# Fitting a nanobody to the charged helices of FliJ

A helical protein rich in glutamate and lysine poses a chemical problem for a binder. Its charged side chains are already comfortable in water, and its nonpolar ones offer an uneven foothold. What should a binder put against such a surface?

Our target is a flagellar FliJ family protein from Lachnospiraceae, possibly just one domain of it.

Target sequence: MKKFFFSLDTVLNYKEQVLDGLKAEHARILAKVRECERTIETMEEEHRRCTIEFRNSRMSGMKICDIHTYENYLEALGIKIKKKYEELAKLQEKEEAKRNEVVEAKKKLPP

Starting nanobody: EVQLQASGGGLVQAGGSLRLSCAASRSISRVLRRGWYRQAPGKQRELVASIQRYDITNYPDSVKGRFAISRDNAENTVYLQMNSLKPEDTAVYYCNTRDRSGEEFWGQGTQVTVSS

Backbone model:
């Protein structure tokens, strides 16, 4: 019957596999963070563009129904943006936690 | 060019308080997030507090309830109120701003030392 040996090389290979898995998980979370940031940028740019358009249209004269249309749209968009910032904060918390796991796993490997 | 100037660090006894300030040399357009990080010797830099639009804040458990981030947009300044300080809070504290294009601006560090 052969003995099974656990060697330093076997332990090192296992730790490298764990690190690689953590890095992959971190990359997936970071991608979600970046997508959320991009979505916020798009919505805030649209909010800014619409605000300027509304201001310019008011200076030229507007029907009351058109004023209400702009006001309702900007309010709804502002609510969506706020909710997206709340989502971003949760994603950033997850990204930081996973990044710390990656750092701790790196410390367990030799230079 | 935007420069962030962090100040308010110093030496304080355990249980004490400090208030850090980070002023921007001019308004930063399209700010996404402002925050504070710290780095102790031999340790990785870690987030201590962040604030985003709508005053949405985030804190790690190690400082939650003791530290509070706030901002004054008219003065282009963020603050970190640090209460109930512990020796393990000893670090260089850095302020950071991230805009919506992904550009980051970092301040010079301010030393905080908490003696036991």
């Amino acid at each position: 019957m052969k003995k099974f040996f656990f060697s330093l090389d076997t332990v090192l290979n296992y730790k490298e596999q764990v690190l690689d898995g953590l890095k992959a998980e971190h990359a997936r979370i970071l991608a979600k963070v970046r997508e959320c940031e991009r979505t916020i940028e798009t919505m805030e740019e649209e909010h800014r563009r619409c605000t300027i358009e509304f201001r310019n249209s008011r200076m030229s004269g507007m029907k009351i129904c058109d004023i209400h249309t702009y006001e309702n749209y900007l309010e709804a968009l502002g609510i969506k943006i706020k909710k997206k910032y709340e989502e971003l904060a949760k994603l950033q918390e997850k990204e930081e936690a996973k990044r710390n796991e990656v750092v701790e796993a790196k410390k367990k490997l030799p230079p | 060019e935007v420069q962030l100037q962090a100040s308010g660090g110093g030496l304080v006894q355990a249980g004490g308080s400090l208030r850090l300030s980070c002023a921007a040399s001019r308004s930063i357009s399209r700010v996404l997030r402002r925050g504070w990080y710290r780095q102790a010797p031999g340790k990785q830099r870690e987030l201590v507090a962040s604030i985003q639009r709508y005053d949405i804040t985030n804190y790690p458990d190690s400082v939650k309830g003791r530290f509070a981030i706030s901002r004054d947009n008219a003065e282009n300044t963020v603050y970190l109120q640090m209460n109930s300080l512990k020796p393990e809070d000893t670090a260089v504290y850095y302020c950071n701003t991230r805009d919506r294009s992904g550009e980051e601006f970092w301040g010079q560090g301010t030393q905080v030392t908490v003696s036991s």

Residues are numbered sequentially along each chain, not by an antibody scheme. All structures and binding effects here are computed, and none has been tested experimentally. Each mutant is compared with the parent, the best design up to that point.

## Q52E+Y54F+R100Y

The starting nanobody has no reliable pose on the target, so its residues have no known partners. This mutant changes Gln52 and Tyr54 in the CDR2 loop and Arg100 in CDR3. Against the target, the trio makes for a worse predicted binder. The pose stays uncertain, and no single mutation can be blamed.

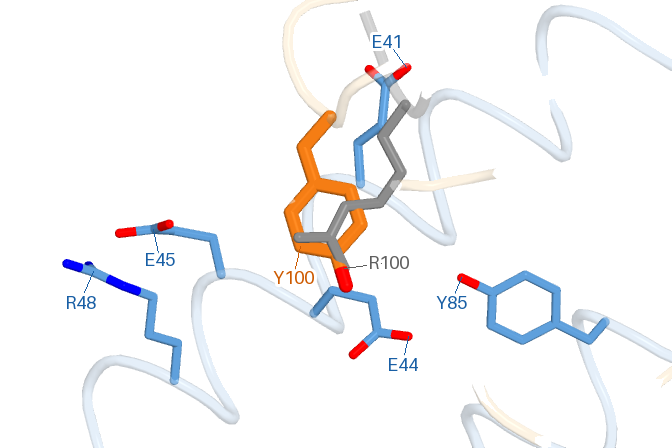
R100Y, with the old side chain in gray, the new one in orange, and target residues including Glu44 and Tyr85 in blue. In every panel, a dashed line is a polar contact in that particular model; the text counts only contacts that most of the models share.

## R30K+R53T+I56W

Here CDR1's Arg30 becomes lysine, while CDR2 trades Arg53 for threonine and Ile56 for bulky tryptophan. Introduced into the binder, these give a predicted affinity that is compromised. There is still no dependable interface to explain why.

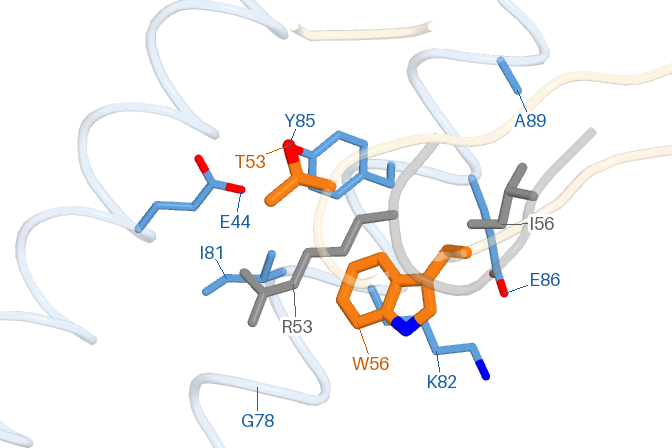
I56W and R53T, with target residues including Glu44, Lys82, Tyr85 and Glu86.

## Y54L

The binder's aromatic Tyr54 becomes a smaller, aliphatic leucine. The modeled consequence is weakened binding, again without a settled pose.

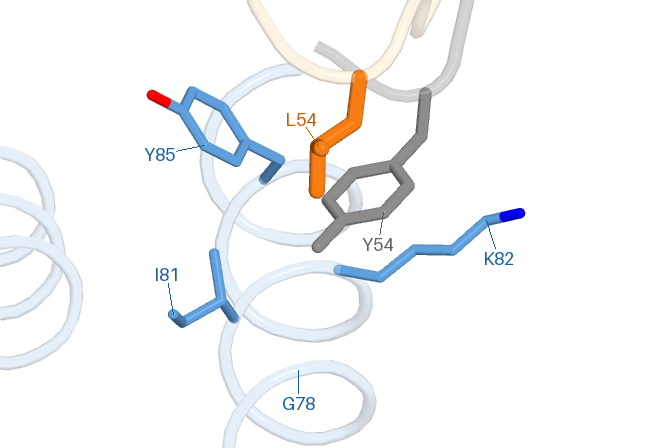
Y54L beside the target's Gly78, Ile81, Lys82 and Tyr85.

## R33A

Cutting CDR1's Arg33 back to alanine removes a long, positive side chain. The prediction: a worse binder. Its placement is too uncertain to suggest a cause.

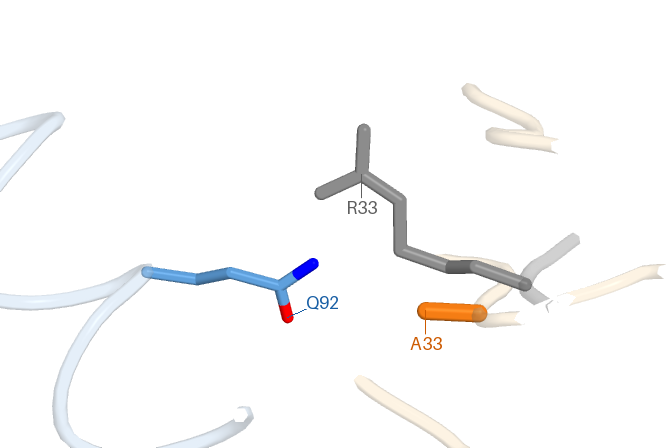
R33A beside the target's Gln92.

## I56E

Glutamate puts a negative charge in place of CDR2's nonpolar Ile56. From what the model says, I56E likely diminishes binding. No trustworthy contacts emerge.

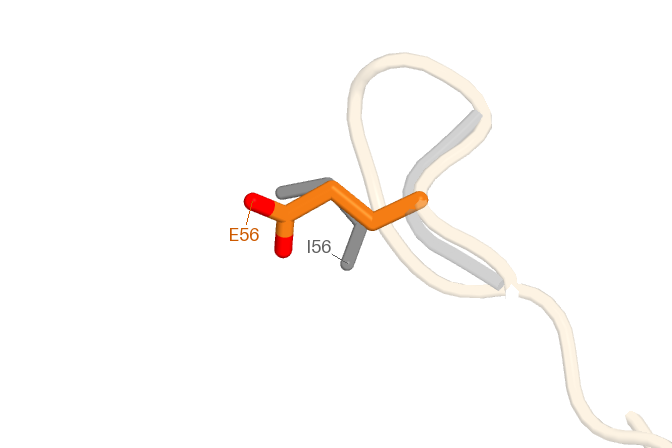
I56E, with the old binder laid onto the new pose and no target residue near enough to draw.

## S101D

This mutation adds an acid in CDR3, at Ser101. It makes for an essentially unchanged binder in the prediction, with the pose unresolved. The starting design remains the parent.

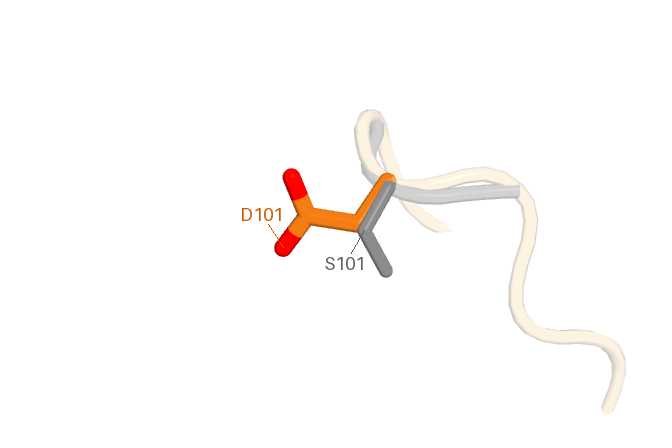
S101D, with the old binder overlaid on the new pose and no target residue in range.

## Q52L

Leucine replaces the polar Gln52 of CDR2 with a hydrocarbon of similar size. Q52L gives a predicted affinity that is greatly improved, and this mutant becomes the parent.

A defined pose now appears, with the binder's Leu52 resting against the target's Tyr85, Leu88 and Ala89. Residues three or four apart share a face of a helix, so these form a continuous nonpolar patch. Leucine probably anchors the loop by shielding that patch from water, without the cost of burying glutamine's amide.

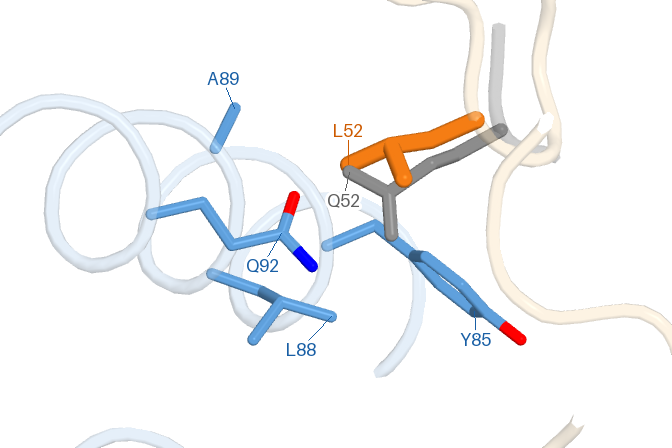
Q52L with the target's Tyr85, Leu88, Ala89 and Gln92.

## Y54L alongside Leu52

In the new parent, the binder's Tyr54 lies against the target's Ile81, Lys82 and Tyr85. The computed consequence of swapping it for leucine is sharply weakened binding. The pose becomes uncertain again, suggesting that this parent relies on the ring's broad contact.

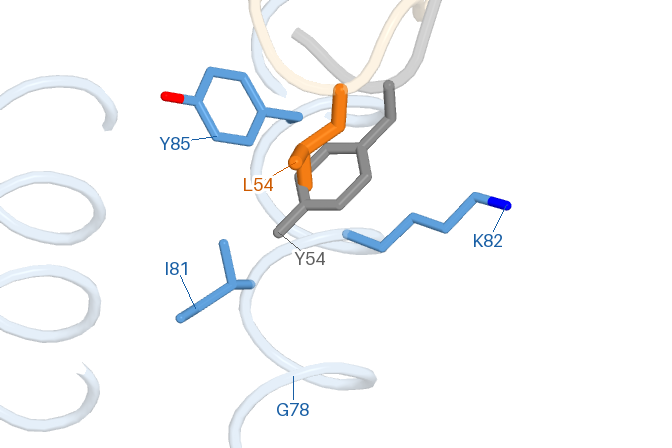
Y54L against the target's Gly78, Ile81, Lys82 and Tyr85.

## Y54I

Isoleucine, which branches closer to the backbone, takes over the same Tyr54 site. The prediction: a much worse binder. This mutant also loses its defined pose, so neither aliphatic isomer substitutes for tyrosine in this parent.

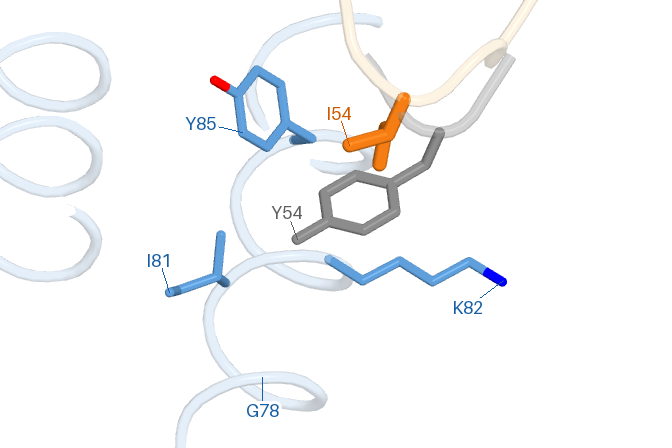
Y54I laid onto the parent's pose, with the target's Gly78, Ile81, Lys82 and Tyr85.

## R100M

The binder's Arg100 forms a salt bridge with the target's Glu44, and methionine keeps much of its length without the charge. According to the model, R100M likely has little effect on binding. Met100 nestles against the target's Ile40, Glu41 and Glu44, so packing may compensate for the lost ion pair. The parent keeps arginine.

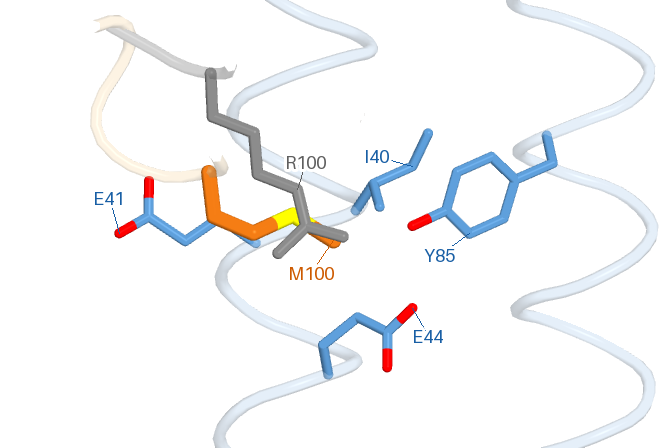
R100M with the target's Ile40, Glu41, Glu44 and Tyr85.

## R33K+L52V+N58H

In the parent, Arg33 grazes the target's Gln92, Leu52 covers the nonpolar patch, and CDR2's Asn58 brushes the target's Ala89 and Glu93. Changing all three makes for a worse predicted binder.

Lys33 only skims the target's Glu37 and Gln92, while His58 meets Glu93 and hydrogen bonds to Glu96. The shorter Val52 retains Tyr85 but lets go of Leu88 and Ala89. That loss plausibly outweighs the gains, though this mutant cannot isolate it.

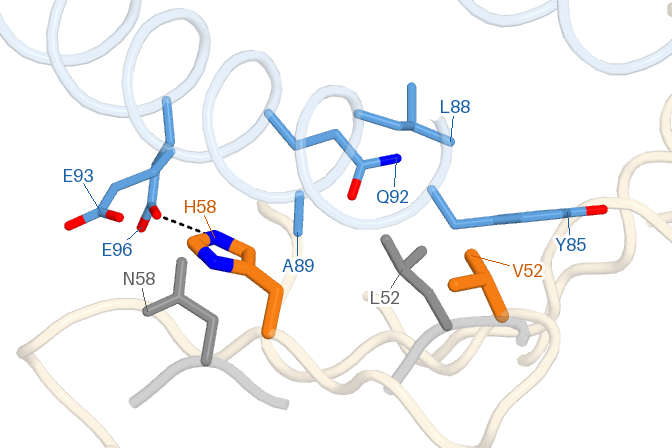
L52V and N58H, with target residues including Tyr85, Leu88, Ala89, Glu93 and Glu96.

## R53P

The binder's Arg53 pairs with the target's Glu44 and leans on Tyr85. Introduced here, proline gives an affinity that is improved in the model, and we have a new parent.

Pro53 gives up the salt bridge but keeps the Tyr85 contact, and the binder's framework residue Gln44 now reaches the target's Asn100. Proline restricts the backbone, so it may hold CDR2 in a shape that suits the helix.

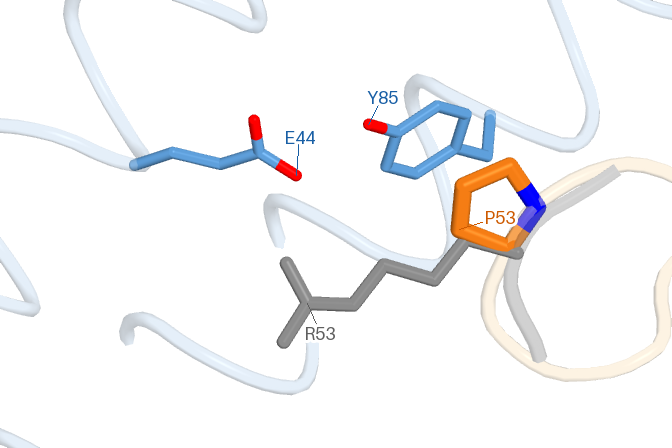
R53P with the target's Glu44 and Tyr85.

## L52E

Glutamate replaces the binder's Leu52, which sits on the target's Tyr85, Leu88 and Ala89. The predicted consequence is severely weakened binding, and no reliable pose survives. Burying a carboxylate against a nonpolar patch is costly, which fits with polar glutamine also giving no defined pose.

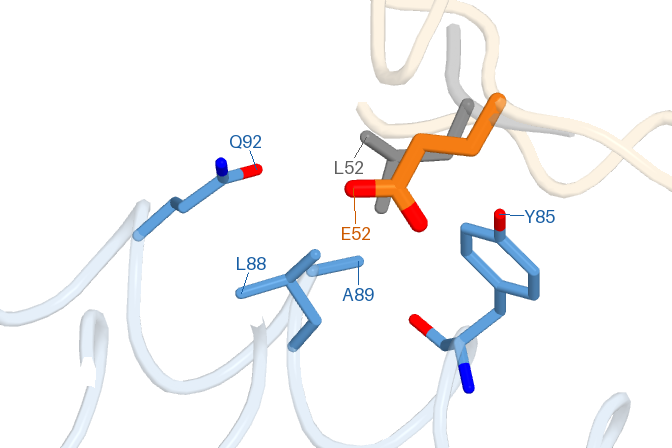
L52E with the target's Tyr85, Leu88, Ala89 and Gln92.

## R33T

In this parent, Arg33 hydrogen bonds to the target's Gln92, and threonine is considerably shorter. The prediction: no real change in binding. Thr33 hardly reaches Gln92, suggesting that the hydrogen bond adds little. Arginine stays.

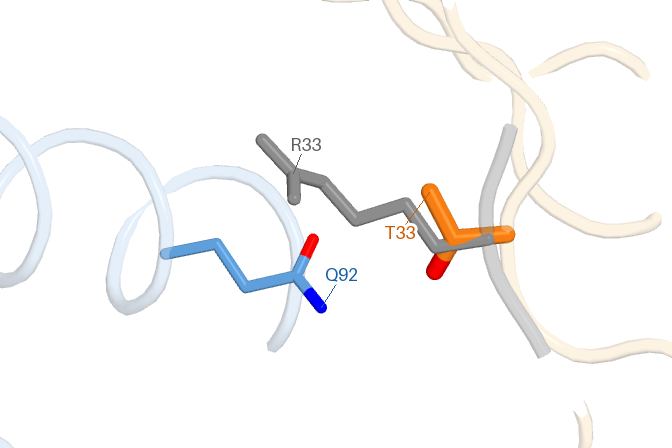
R33T beside the target's Gln92.

## R33K

Lysine preserves the positive charge of Arg33, the partner of the target's Gln92. From what the model says, R33K likely leaves binding about the same. Lys33 rests on Gln92 without the hydrogen bond, and the binder's Gln44 slips off the target's Asn100. Position 33 seems tolerant in this pose, and the parent stands.

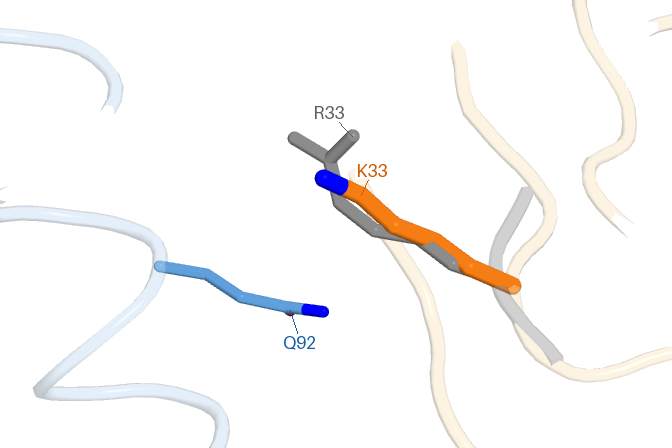
R33K beside the target's Gln92.

## Y54K+N58Q+R100K

The parent's Tyr54 contacts the target's Ile81, Lys82 and Tyr85. Its Asn58 hydrogen bonds to Glu93, and its Arg100 engages Glu44 and Tyr85. Replacing all three makes for a far worse predicted binder.

Lys100 preserves both of arginine's interactions, while Gln58 shifts to the backbone of the target's Ala89. Lys54 loses Ile81 and brings a positive charge beside the target's Lys82. That makes it a reasonable suspect, although the loss of the Glu93 bond could also matter.

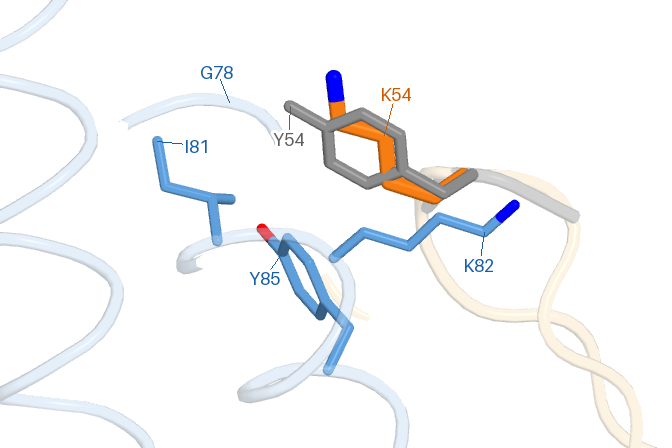
Y54K with the target's Gly78, Ile81, Lys82 and Tyr85.

## I56V

The binder's Ile56 sits against the target's Lys82, Tyr85 and Glu86, and valine is one carbon smaller. I56V gives a computed affinity that is improved, so it is carried forward.

Val56 keeps all three partners, and the differences lie elsewhere. The binder's Tyr37 and Arg98 gain a hydrogen bond and a salt bridge, respectively, to the target's Glu96, and Asn58 settles onto Ala89. Meanwhile, CDR1's Arg30 and Leu32 release the target's Glu41 and Glu37. The smaller side chain may let the nanobody seat itself a little differently.

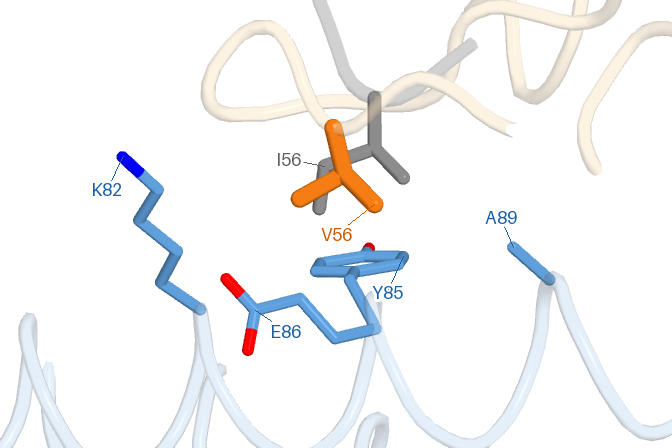
I56V with the target's Lys82, Tyr85, Glu86 and Ala89.

## Y54L+R98L+D99L

The parent's Tyr54 now touches the target's Gly78, Ile81, Lys82 and Tyr85. In CDR3, Arg98 pairs with the target's Glu96, and Asp99 has no consistent partner. The modeled consequence of turning all three into leucine is strengthened binding, and this mutant becomes the parent.

Leu54 holds Ile81, Lys82 and Tyr85, Leu98 only brushes Gln92, and Leu99 makes no lasting contact. The binder's Leu32 gains the target's Glu37 and Leu88, while Arg33 trades a salt bridge to Glu96 for packing on Gln92.

Y54L alone was unfavorable in two earlier backgrounds, so context appears to matter. Pro53, Val56 or the altered CDR3 may make the ring dispensable, but none of the three leucines can be credited individually.

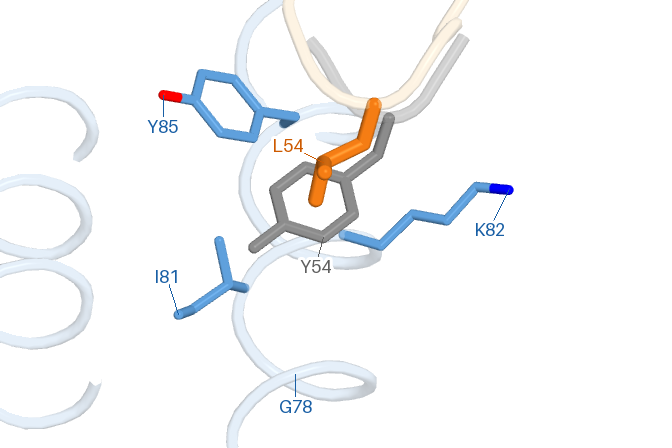
Y54L with the target's Gly78, Ile81, Lys82 and Tyr85.

## Y59A

Tyr59, in CDR2, makes only glancing contact with the target's Glu93. The prediction for alanine: no appreciable change in binding. Ala59 is similarly peripheral, so the ring seems to contribute little. The binder's Leu47 picks up Glu93 as Tyr37 loses its hydrogen bond to Glu96, and the parent is retained.

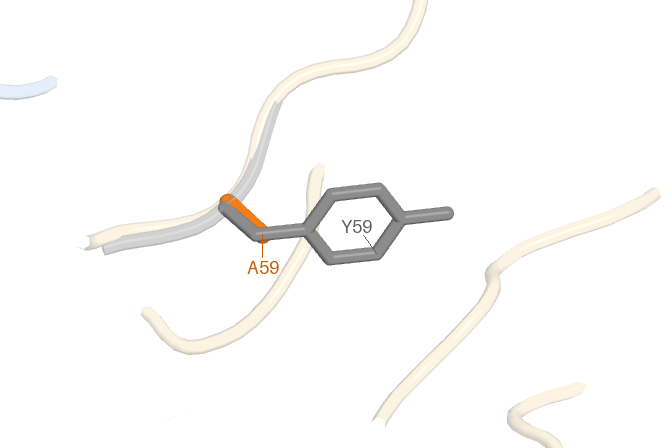
Y59A, with no target residue close enough to draw.

## The best design

The best design carries Q52L+R53P+Y54L+I56V+R98L+D99L. It is predicted to bind far better than the starting nanobody, with a confidently modeled interface.

Final sequence: EVQLQASGGGLVQAGGSLRLSCAASRSISRVLRRGWYRQAPGKQRELVASILPLDVTNYPDSVKGRFAISRDNAENTVYLQMNSLKPEDTAVYYCNTLLRSGEEFWGQGTQVTVSS

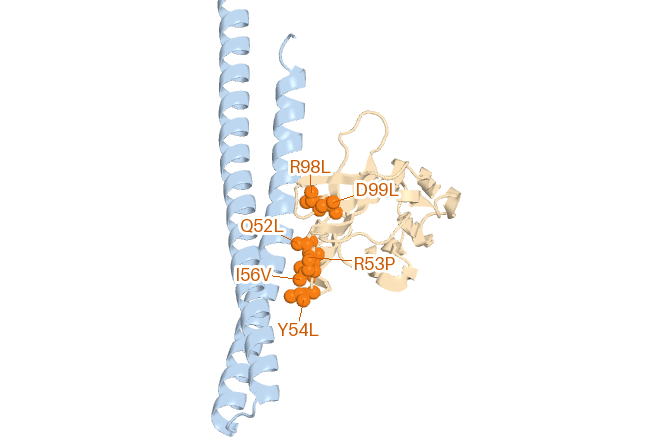
The final complex, with the target in pale blue, the binder in pale orange, and side chains that differ from the start as orange spheres.

## What this target wants

The predictions favor a nonpolar CDR2 gathered around the target's Tyr85, which binder positions 52, 53, 54 and 56 all touch. Position 52 is best served by leucine, long enough to reach Leu88 and Ala89 as well. Proline suits 53, and compact valine suits 56. Position 54 favors a hydrophobic side chain over the target's Ile81 and Lys82: tyrosine in the earlier parents, with leucine accommodated in the final combination.

Other contacts surround this core. The binder's Leu32 packs against the target's Glu37 and Leu88, Arg33 bonds to Gln92, Asn58 to Glu93, and Arg100 to Glu44 and Tyr85. From the framework, Tyr37 bonds to the target's Glu96, Gln44 to Glu104, and the Arg45 backbone to Asn100, although Arg45 also sits near the like-charged Arg99 of the target. Binder positions 33, 59 and 100 tolerate the single substitutions tried in this pose.

The models argue against polar or charged residues at 52 and, less directly, against shortening that side chain or placing lysine at 54. They also caution against removing Tyr54 without regard to the rest of the binder. Despite all the target's glutamates, individual salt bridges often prove expendable, and the predictions favor covering its small nonpolar patch first.